# Designing a minibinder for a DUF4365 protein

The target was a DUF4365 domain-containing protein from Lactobacillales, possibly just one domain of it.

Target sequence: MKTKLTKQLESTLYQYCLEQGAYVVEEVAMPADKGIVDTLSYQQLPDGQIEWRCYELKVTKADFHSKAKLSFIGHYNYFVLPQQLYLEVQSEIPDHIGVLIYRAFDQRALELAPQPLRTSGFLTVAKKAQRQDLQVEQTPLISHFITSLFVRSIKPSV

Its binding site combined a largely hydrophobic helix face with a neighboring patch of strands and loops. The starting design was an 89-residue helical minibinder.

Starting sequence: QAFLSEEEEEEFDEEFVEIIDEALEELEEIAENGDNSDEELEEVEEEAEEELEELLSKYFPDAPRYQIRFVLKFIRLIIRNARNAIVRR

Backbone model:
Amino acid sequence: MKTKLTKQLESTLYQYCLEQGAYVVEEVAMPADKGIVDTLSYQQLPDGQIEWRCYELKVTKADFHSKAKLSFIGHYNYFVLPQQLYLEVQSEIPDHIGVLIYRAFDQRALELAPQPLRTSGFLTVAKKAQRQDLQVEQTPLISHFITSLFVRSIKPSV
Amino acid sequence: QAFLSEEEEEEFDEEFVEIIDEALEELEEIAENGDNSDEELEEVEEEAEEELEELLSKYFPDAPRYQIRFVLKFIRLIIRNARNAIVRR
Repeated sequence: MKTKLTKQLESTLYQYCLEQGAYVVEEVAMPADKGIVDTLSYQQLPDGQIEWRCYELKVTKADFHSKAKLSFIGHYNYFVLPQQLYLEVQSEIPDHIGVLIYRAFDQRALELAPQPLRTSGFLTVAKKAQRQDLQVEQTPLISHFITSLFVRSIKPSV
Repeated sequence: QAFLSEEEEEEFDEEFVEIIDEALEELEEIAENGDNSDEELEEVEEEAEEELEELLSKYFPDAPRYQIRFVLKFIRLIIRNARNAIVRR
């Protein structure tokens, strides 16, 4: 069962990716048994380069320190963290992994907004990811990107 | 939403690879012949879309139409990017 904060980060990240013009799918199983990426995006940059981004959401310090496999196989790879968690763990994040921080909109701002806000908060770049080569073959990654759109797990843990 | 077994995922992956490989072979042939018209590219895209739509219907027969259209648009982008990479060489 996902927490409310986790759902808020997921929803905010999804909109962030759409606003960048990316194709985005959540809960993508990686080829070659390389785990599951929380959010995977694909886009073409203005200079013609192709960009795969992997995003891993962590909402608590215990979650961040868990031994769950992280699938940072993309050209750019990011943690997505609540701002307070980032302050606690920033020195532990490898140099090449970027960070997006989540901040909730103030409740009064939500009530006063002239139109309904699309998300509960917003993301800012706290640390830019460094580009790496794709760590999996692209065609199998595309296949898993597509199938994960239709096969997203709805099974709860036992 | 559908649920694929590990075996079905492997089958989908194999059939998908065949679709993409055929499209790439056609793009290479077009480039070698010097015929890089938008019409030739569109034919490759349409064939790949037809094959992919059949593949999706086989494994995800109840998929909503908007999800199918999303995937078909994505494949067009993939094929265009491959063509551009081949032409740049």

The binder's first helix lay against target T139 through T147, while its third ran from target F150 across Y23 and Y42 to Q44. Each new design added substitutions to the best design so far. All structures and binding effects here were computed rather than measured, so read them as predictions.

1. In the Q1L variant, predicted binding was about as strong as in the starting design. Glutamine at the binder's N-terminus only grazed target F150 and I154, whereas leucine settled against V151 and R152. A chain end may be too mobile to gain much from such packing, and the substitution was not kept.

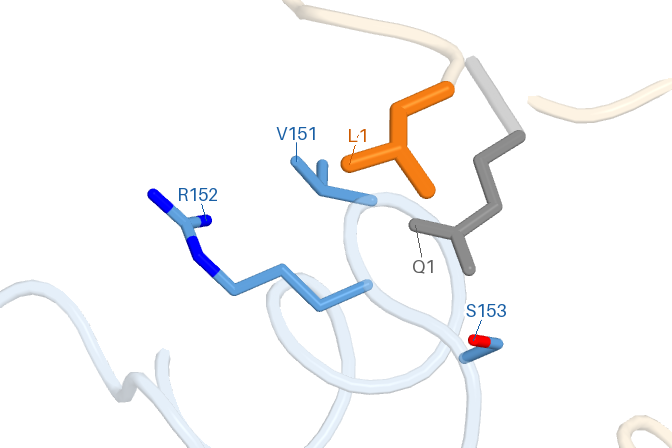
Q1L near target V151, R152 and S153, with the old binder laid onto the new pose, the old side chain gray, the new one orange and target residues blue. Throughout, dashed lines are the polar contacts of just the one model drawn; the text counts only contacts that most of the models share.

2. With I20T+A63E, the binder was predicted to underperform the starting design. Position 20, in the first helix, still touched target T139, and loop position 63 still touched F150. The first helix gained contacts, but binder F12 and F60 lost target T147, and binder Q67 lost L149. More polar side chains may have suited these packing roles poorly, though neither substitution was tested alone.

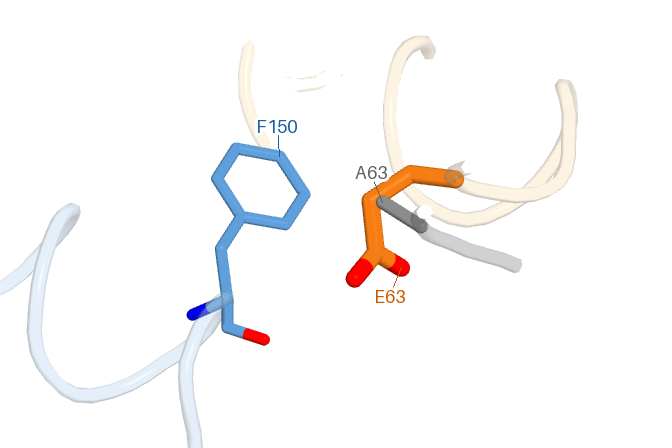
The A63E substitution beside target F150.

3. F60W strengthened the predicted interaction and was carried forward. In the loop before the binder's third helix, phenylalanine had touched target T147, F150 and V151, and tryptophan kept T147 and F150. Binder F12 moved from target T147 to S143, and binder Q67 gained a hydrogen bond to the backbone of L149. The broader ring may have seated this end of the binder more snugly.

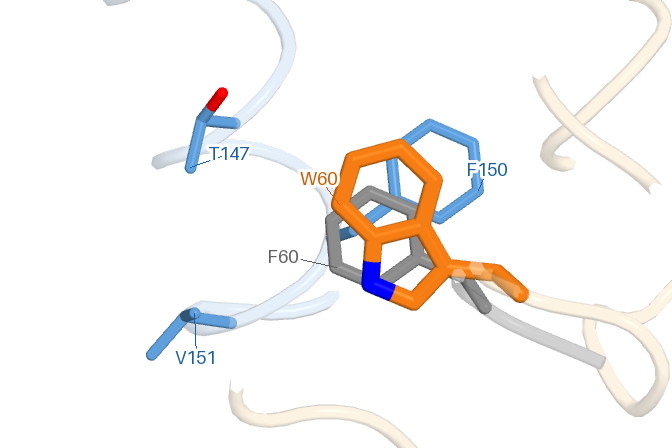
F60W with target T147, F150 and V151.

4. The verdict on F74Y was greatly reduced predicted binding compared with the F60W design. In the binder's third helix, F74 had nestled among the target aromatics Y23, Y42 and F145. Tyrosine retained only Y23, and binder L77 and N81 also lost hold of target Y42. Tyrosine adds just a hydroxyl, but burying one without a hydrogen-bond partner is costly, which could explain the loss.

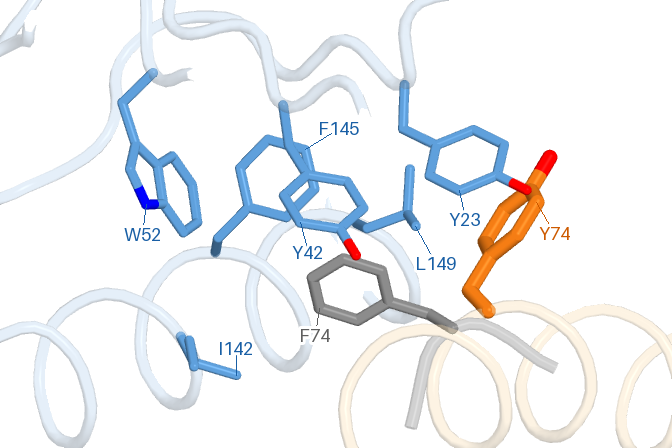
F74Y among target Y23, Y42, W52, I142, F145 and L149.

5. The N81S variant was predicted to bind far worse than the best design so far. Further along the binder's third helix, N81 had hydrogen-bonded to target Y42 and Q44 and leaned on I50. Serine made no lasting contact, and binder I78 lost Y42. The shorter side chain apparently could not replace the amide's links to the target strands.

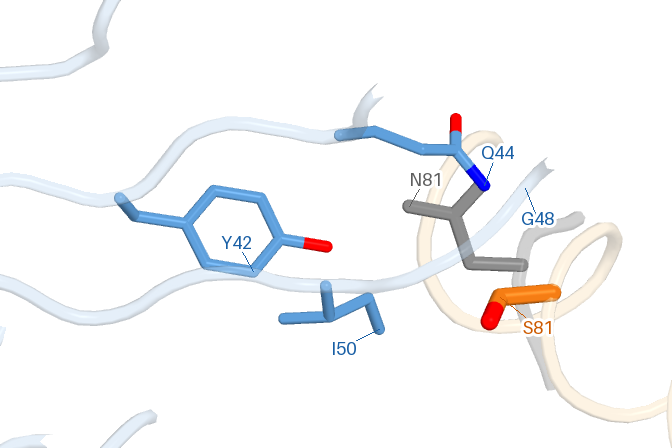
N81S with target Y42, Q44, G48 and I50.

6. In the D13Y+Q67Y variant, modelled binding was far weaker than in the best design so far. Binder D13, in the first helix, had hydrogen-bonded to target S143 and H144; tyrosine touched both but lost the H144 bond. At position 67, in the third helix, the hydrogen bond moved from the backbone of target L149 to that of F150. The pose shifted, and binder F16 lost T139 and I142. Added bulk may have displaced the binder, but neither tyrosine could be singled out.

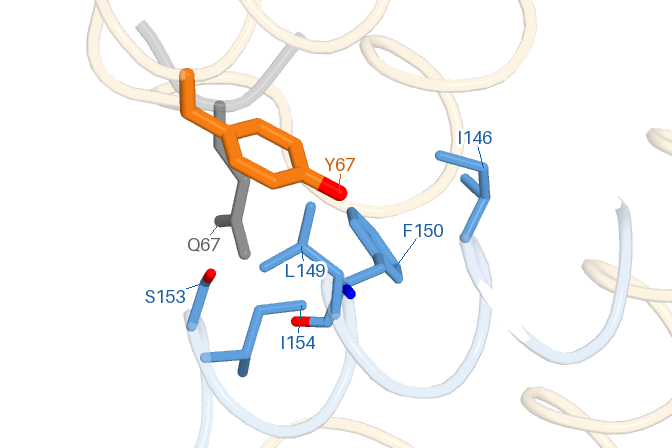
Q67Y near target I146, L149, F150, S153 and I154.

7. With D13E+L77S, the binder was predicted to outperform the best design so far, and both substitutions joined F60W. The longer E13 kept the hydrogen bond to target H144 and rested against P140 and S143. In the third helix, position 77 traded leucine's packing against target Y23 and Y42 for hydrogen bonds to Q44, a natural partner for serine. Binder N81 switched its hydrogen bonding from Y42 and Q44 to the backbone of target G48. Either substitution, or both, could have supplied the gain.

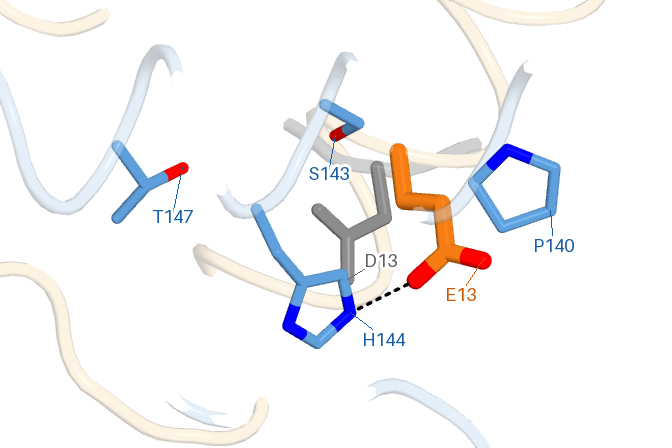
D13E with target P140, S143, H144 and T147.

8. F74Y, tried on this updated design, greatly weakened the predicted interaction. Tyrosine held on to target Y23 and Y42 but lost phenylalanine's contacts with I142 and F145, and the backbone of binder S77 lost its hydrogen bond to Q44. Gains at binder I75 and N81 did not compensate. The hydroxyl again seemed a poor match for this hydrophobic pocket.

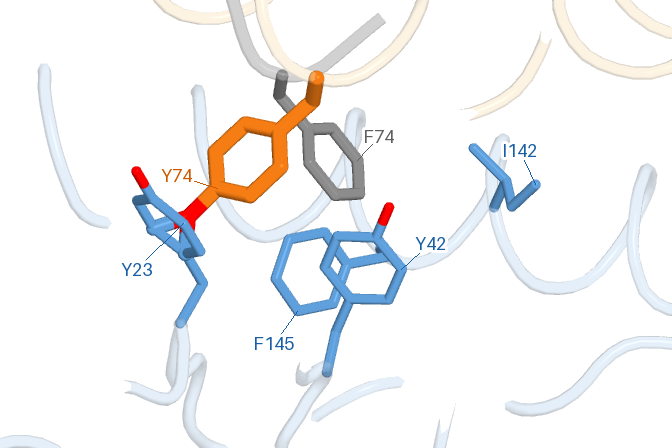
F74Y beside target Y23, Y42, I142 and F145.

9. For L24R+K73E, the computed verdict was reduced binding relative to the best design so far. Position 24, in the first helix, made no stable target contact in either form, and position 73, in the third, only brushed target Y23. Among other shifts, binder E9 lost T147, Q67 lost I154, and S77 lost its backbone hydrogen bond to Q44. Contacts at the substituted positions did not explain the result.

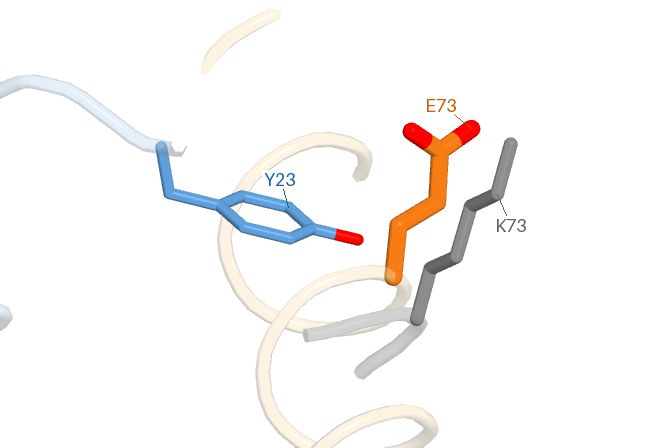
The K73E substitution near target Y23.

10. The E49D variant was predicted to bind better and became the best design so far. Neither glutamate nor the shorter aspartate engaged the target from this spot in the second helix. Elsewhere, binder W60 and F74 both reached target I146, and binder Q67 added a hydrogen bond to the backbone of F150. A subtle adjustment of the binder's helices is possible, but the contacts did not reveal the cause.

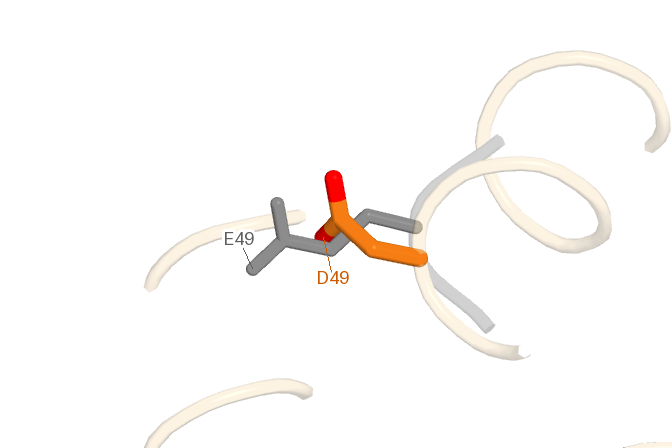
E49D, with no target residue close enough to be drawn.

11. With F74Y added to the design carrying D49, predicted binding was far weaker. Binder F74 had been surrounded by target Y23, Y42, I142, F145 and I146. The tyrosine version could not be placed reliably on the target, so its contacts could not be interpreted, although the outcome agreed with the earlier attempts.

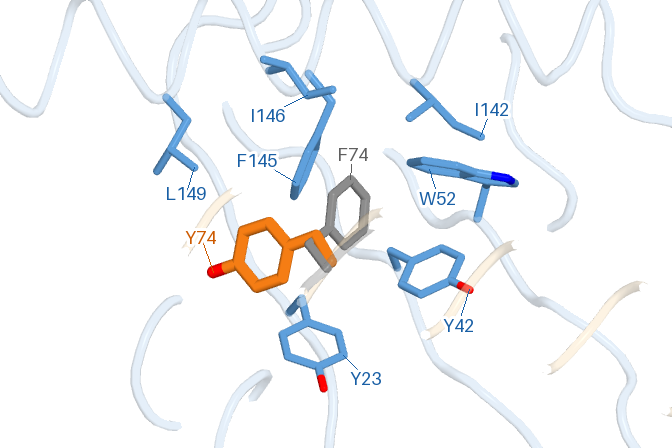
F74Y with target Y23, Y42, W52, I142, F145, I146 and L149.

12. With N81S, the binder was expected to fall short of the best design so far. This time serine preserved the hydrogen bond to the backbone of target G48, while touching I50 instead of Q44. However, binder S77 lost its backbone bond to Q44, and binder Q67 lost its bonds to L149 and F150. Asparagine's extra reach may have helped position the whole third helix.

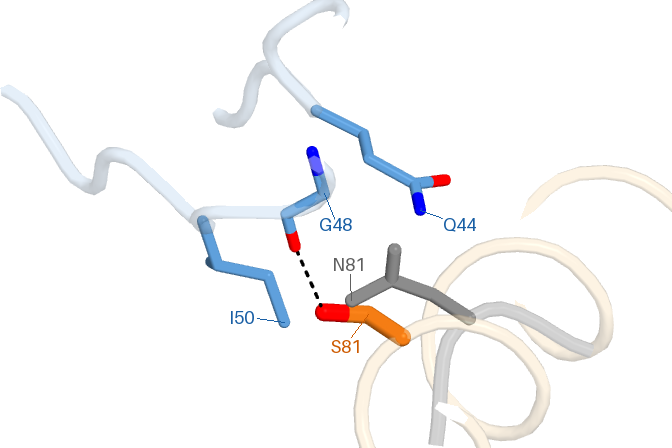
N81S near target Q44, G48 and I50.

13. A2W left the predicted interaction essentially unchanged and was not kept. Near the binder's N-terminus, alanine had touched target F150 and V151. Tryptophan lay against F150 and formed a backbone-to-backbone hydrogen bond with it, but the V151 contact and the bond from binder Q67 to F150 disappeared. The gains and losses may simply have cancelled.

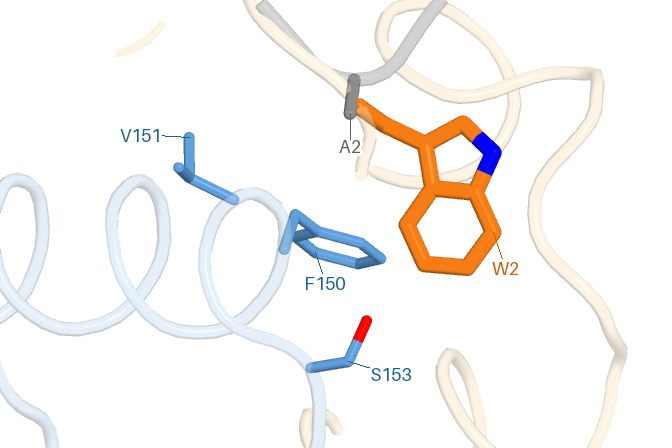
A2W beside target F150, V151 and S153.

14. The verdict on V17S was weaker predicted binding than in the best design so far. Valine in the binder's first helix had covered target T139 and P140, whereas serine scarcely reached T139. Binder I20 also lost T139, and E13 lost its hydrogen bond to target H144. Valine's branched, nonpolar side chain probably helped hold this stretch against the start of the target helix.

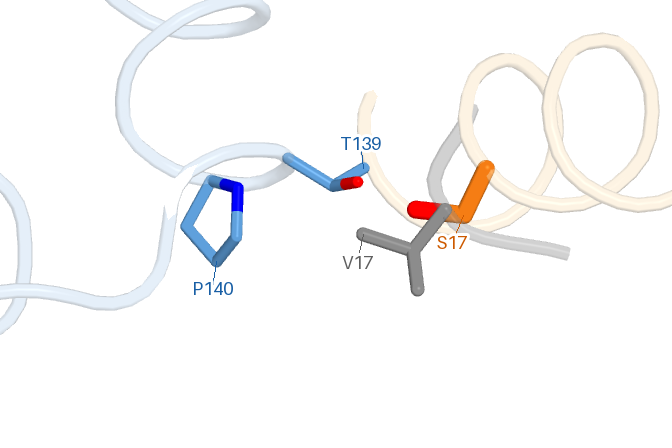
V17S with target T139 and P140.

15. The Q67R variant was modelled as binding worse than the best design so far. Glutamine had hydrogen-bonded to the backbone of target L149 and F150 and touched I154. Arginine kept the L149 bond but exchanged the F150 bond for one to the backbone of R152 and lost I154, while binder W60 lost target I146. The longer, charged side chain seemed to fit the end of the target helix less well.

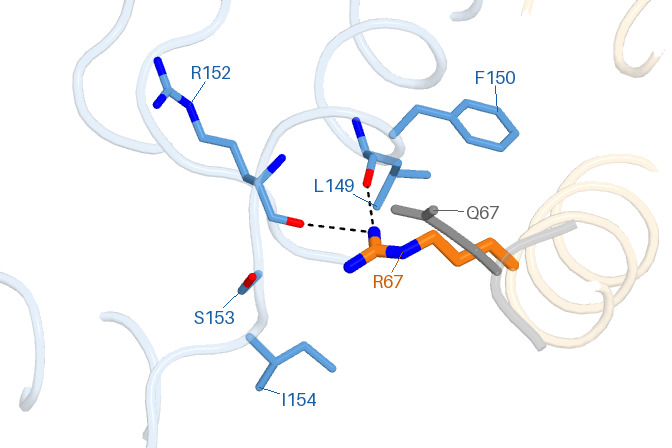
Q67R among target L149, F150, R152, S153 and I154.

16. In the F74Y+N81S variant, predicted binding was far weaker than in the best design so far. The binder adopted a different pose, in which Y74 retained only target Y23 from the pocket that phenylalanine had filled. Binder S81 hydrogen-bonded to target Y42 and Q44 instead of G48, apparently without making up for the lost packing. Each substitution had already been unfavorable alone on this same background.

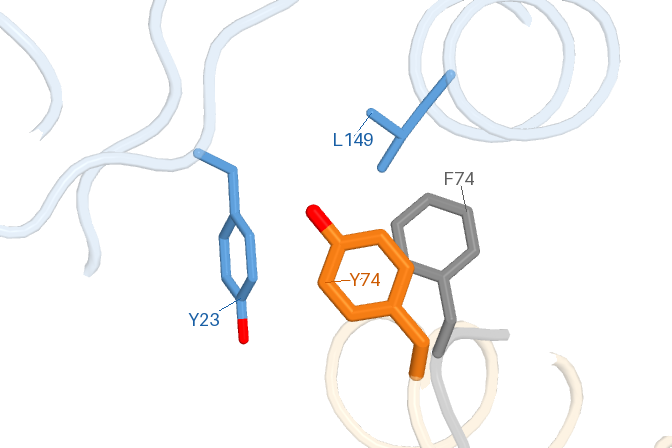
F74Y near target Y23 and L149, with the old binder laid onto the new pose.

The best design overall came from design 10 and carried D13E+E49D+F60W+L77S. It was predicted to bind far better than the starting design, and its interface was modelled with confidence.

Final sequence: QAFLSEEEEEEFEEEFVEIIDEALEELEEIAENGDNSDEELEEVEEEADEELEELLSKYWPDAPRYQIRFVLKFIRSIIRNARNAIVRR

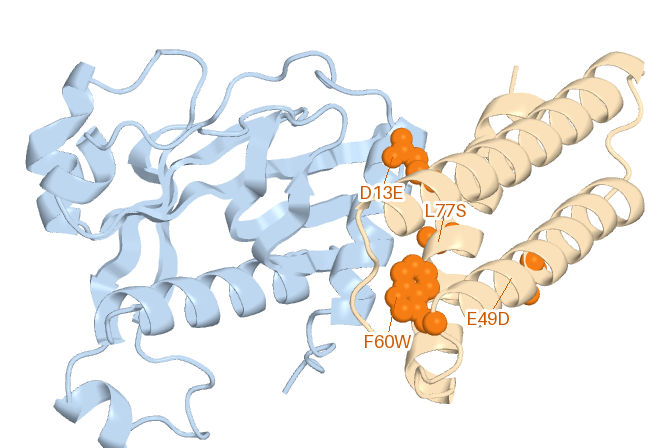
The final complex, with the target pale blue, the binder pale orange and the side chains that differ from the start shown as orange spheres.

The predictions favored a hydrophobic center with well-fitted polar groups around it. Binder F74 bridged the target's strands and helix, contacting Y23, Y42, I142, F145 and I146. Binder F16, V71, I75 and I78 lined the same hydrophobic face, though they were never varied. Tryptophan was preferred to phenylalanine at binder position 60, beside target T147 and F150, and valine to serine at position 17, over T139 and P140.

At the edges, the predictions favored amides: binder Q67 for the backbone of target L149 and F150, and binder N81 for the region around Q44 and G48. Binder E13 and S77, facing target H144 and Q44 respectively, were favored as a pair, and D49 helped without a direct contact. Larger hydrophobic residues at the binder's N-terminus offered no predicted gain. The changes to avoid were tyrosine at binder position 74 above all, serine at 17 or 81, arginine at 67, and the pairs D13Y+Q67Y, I20T+A63E and L24R+K73E.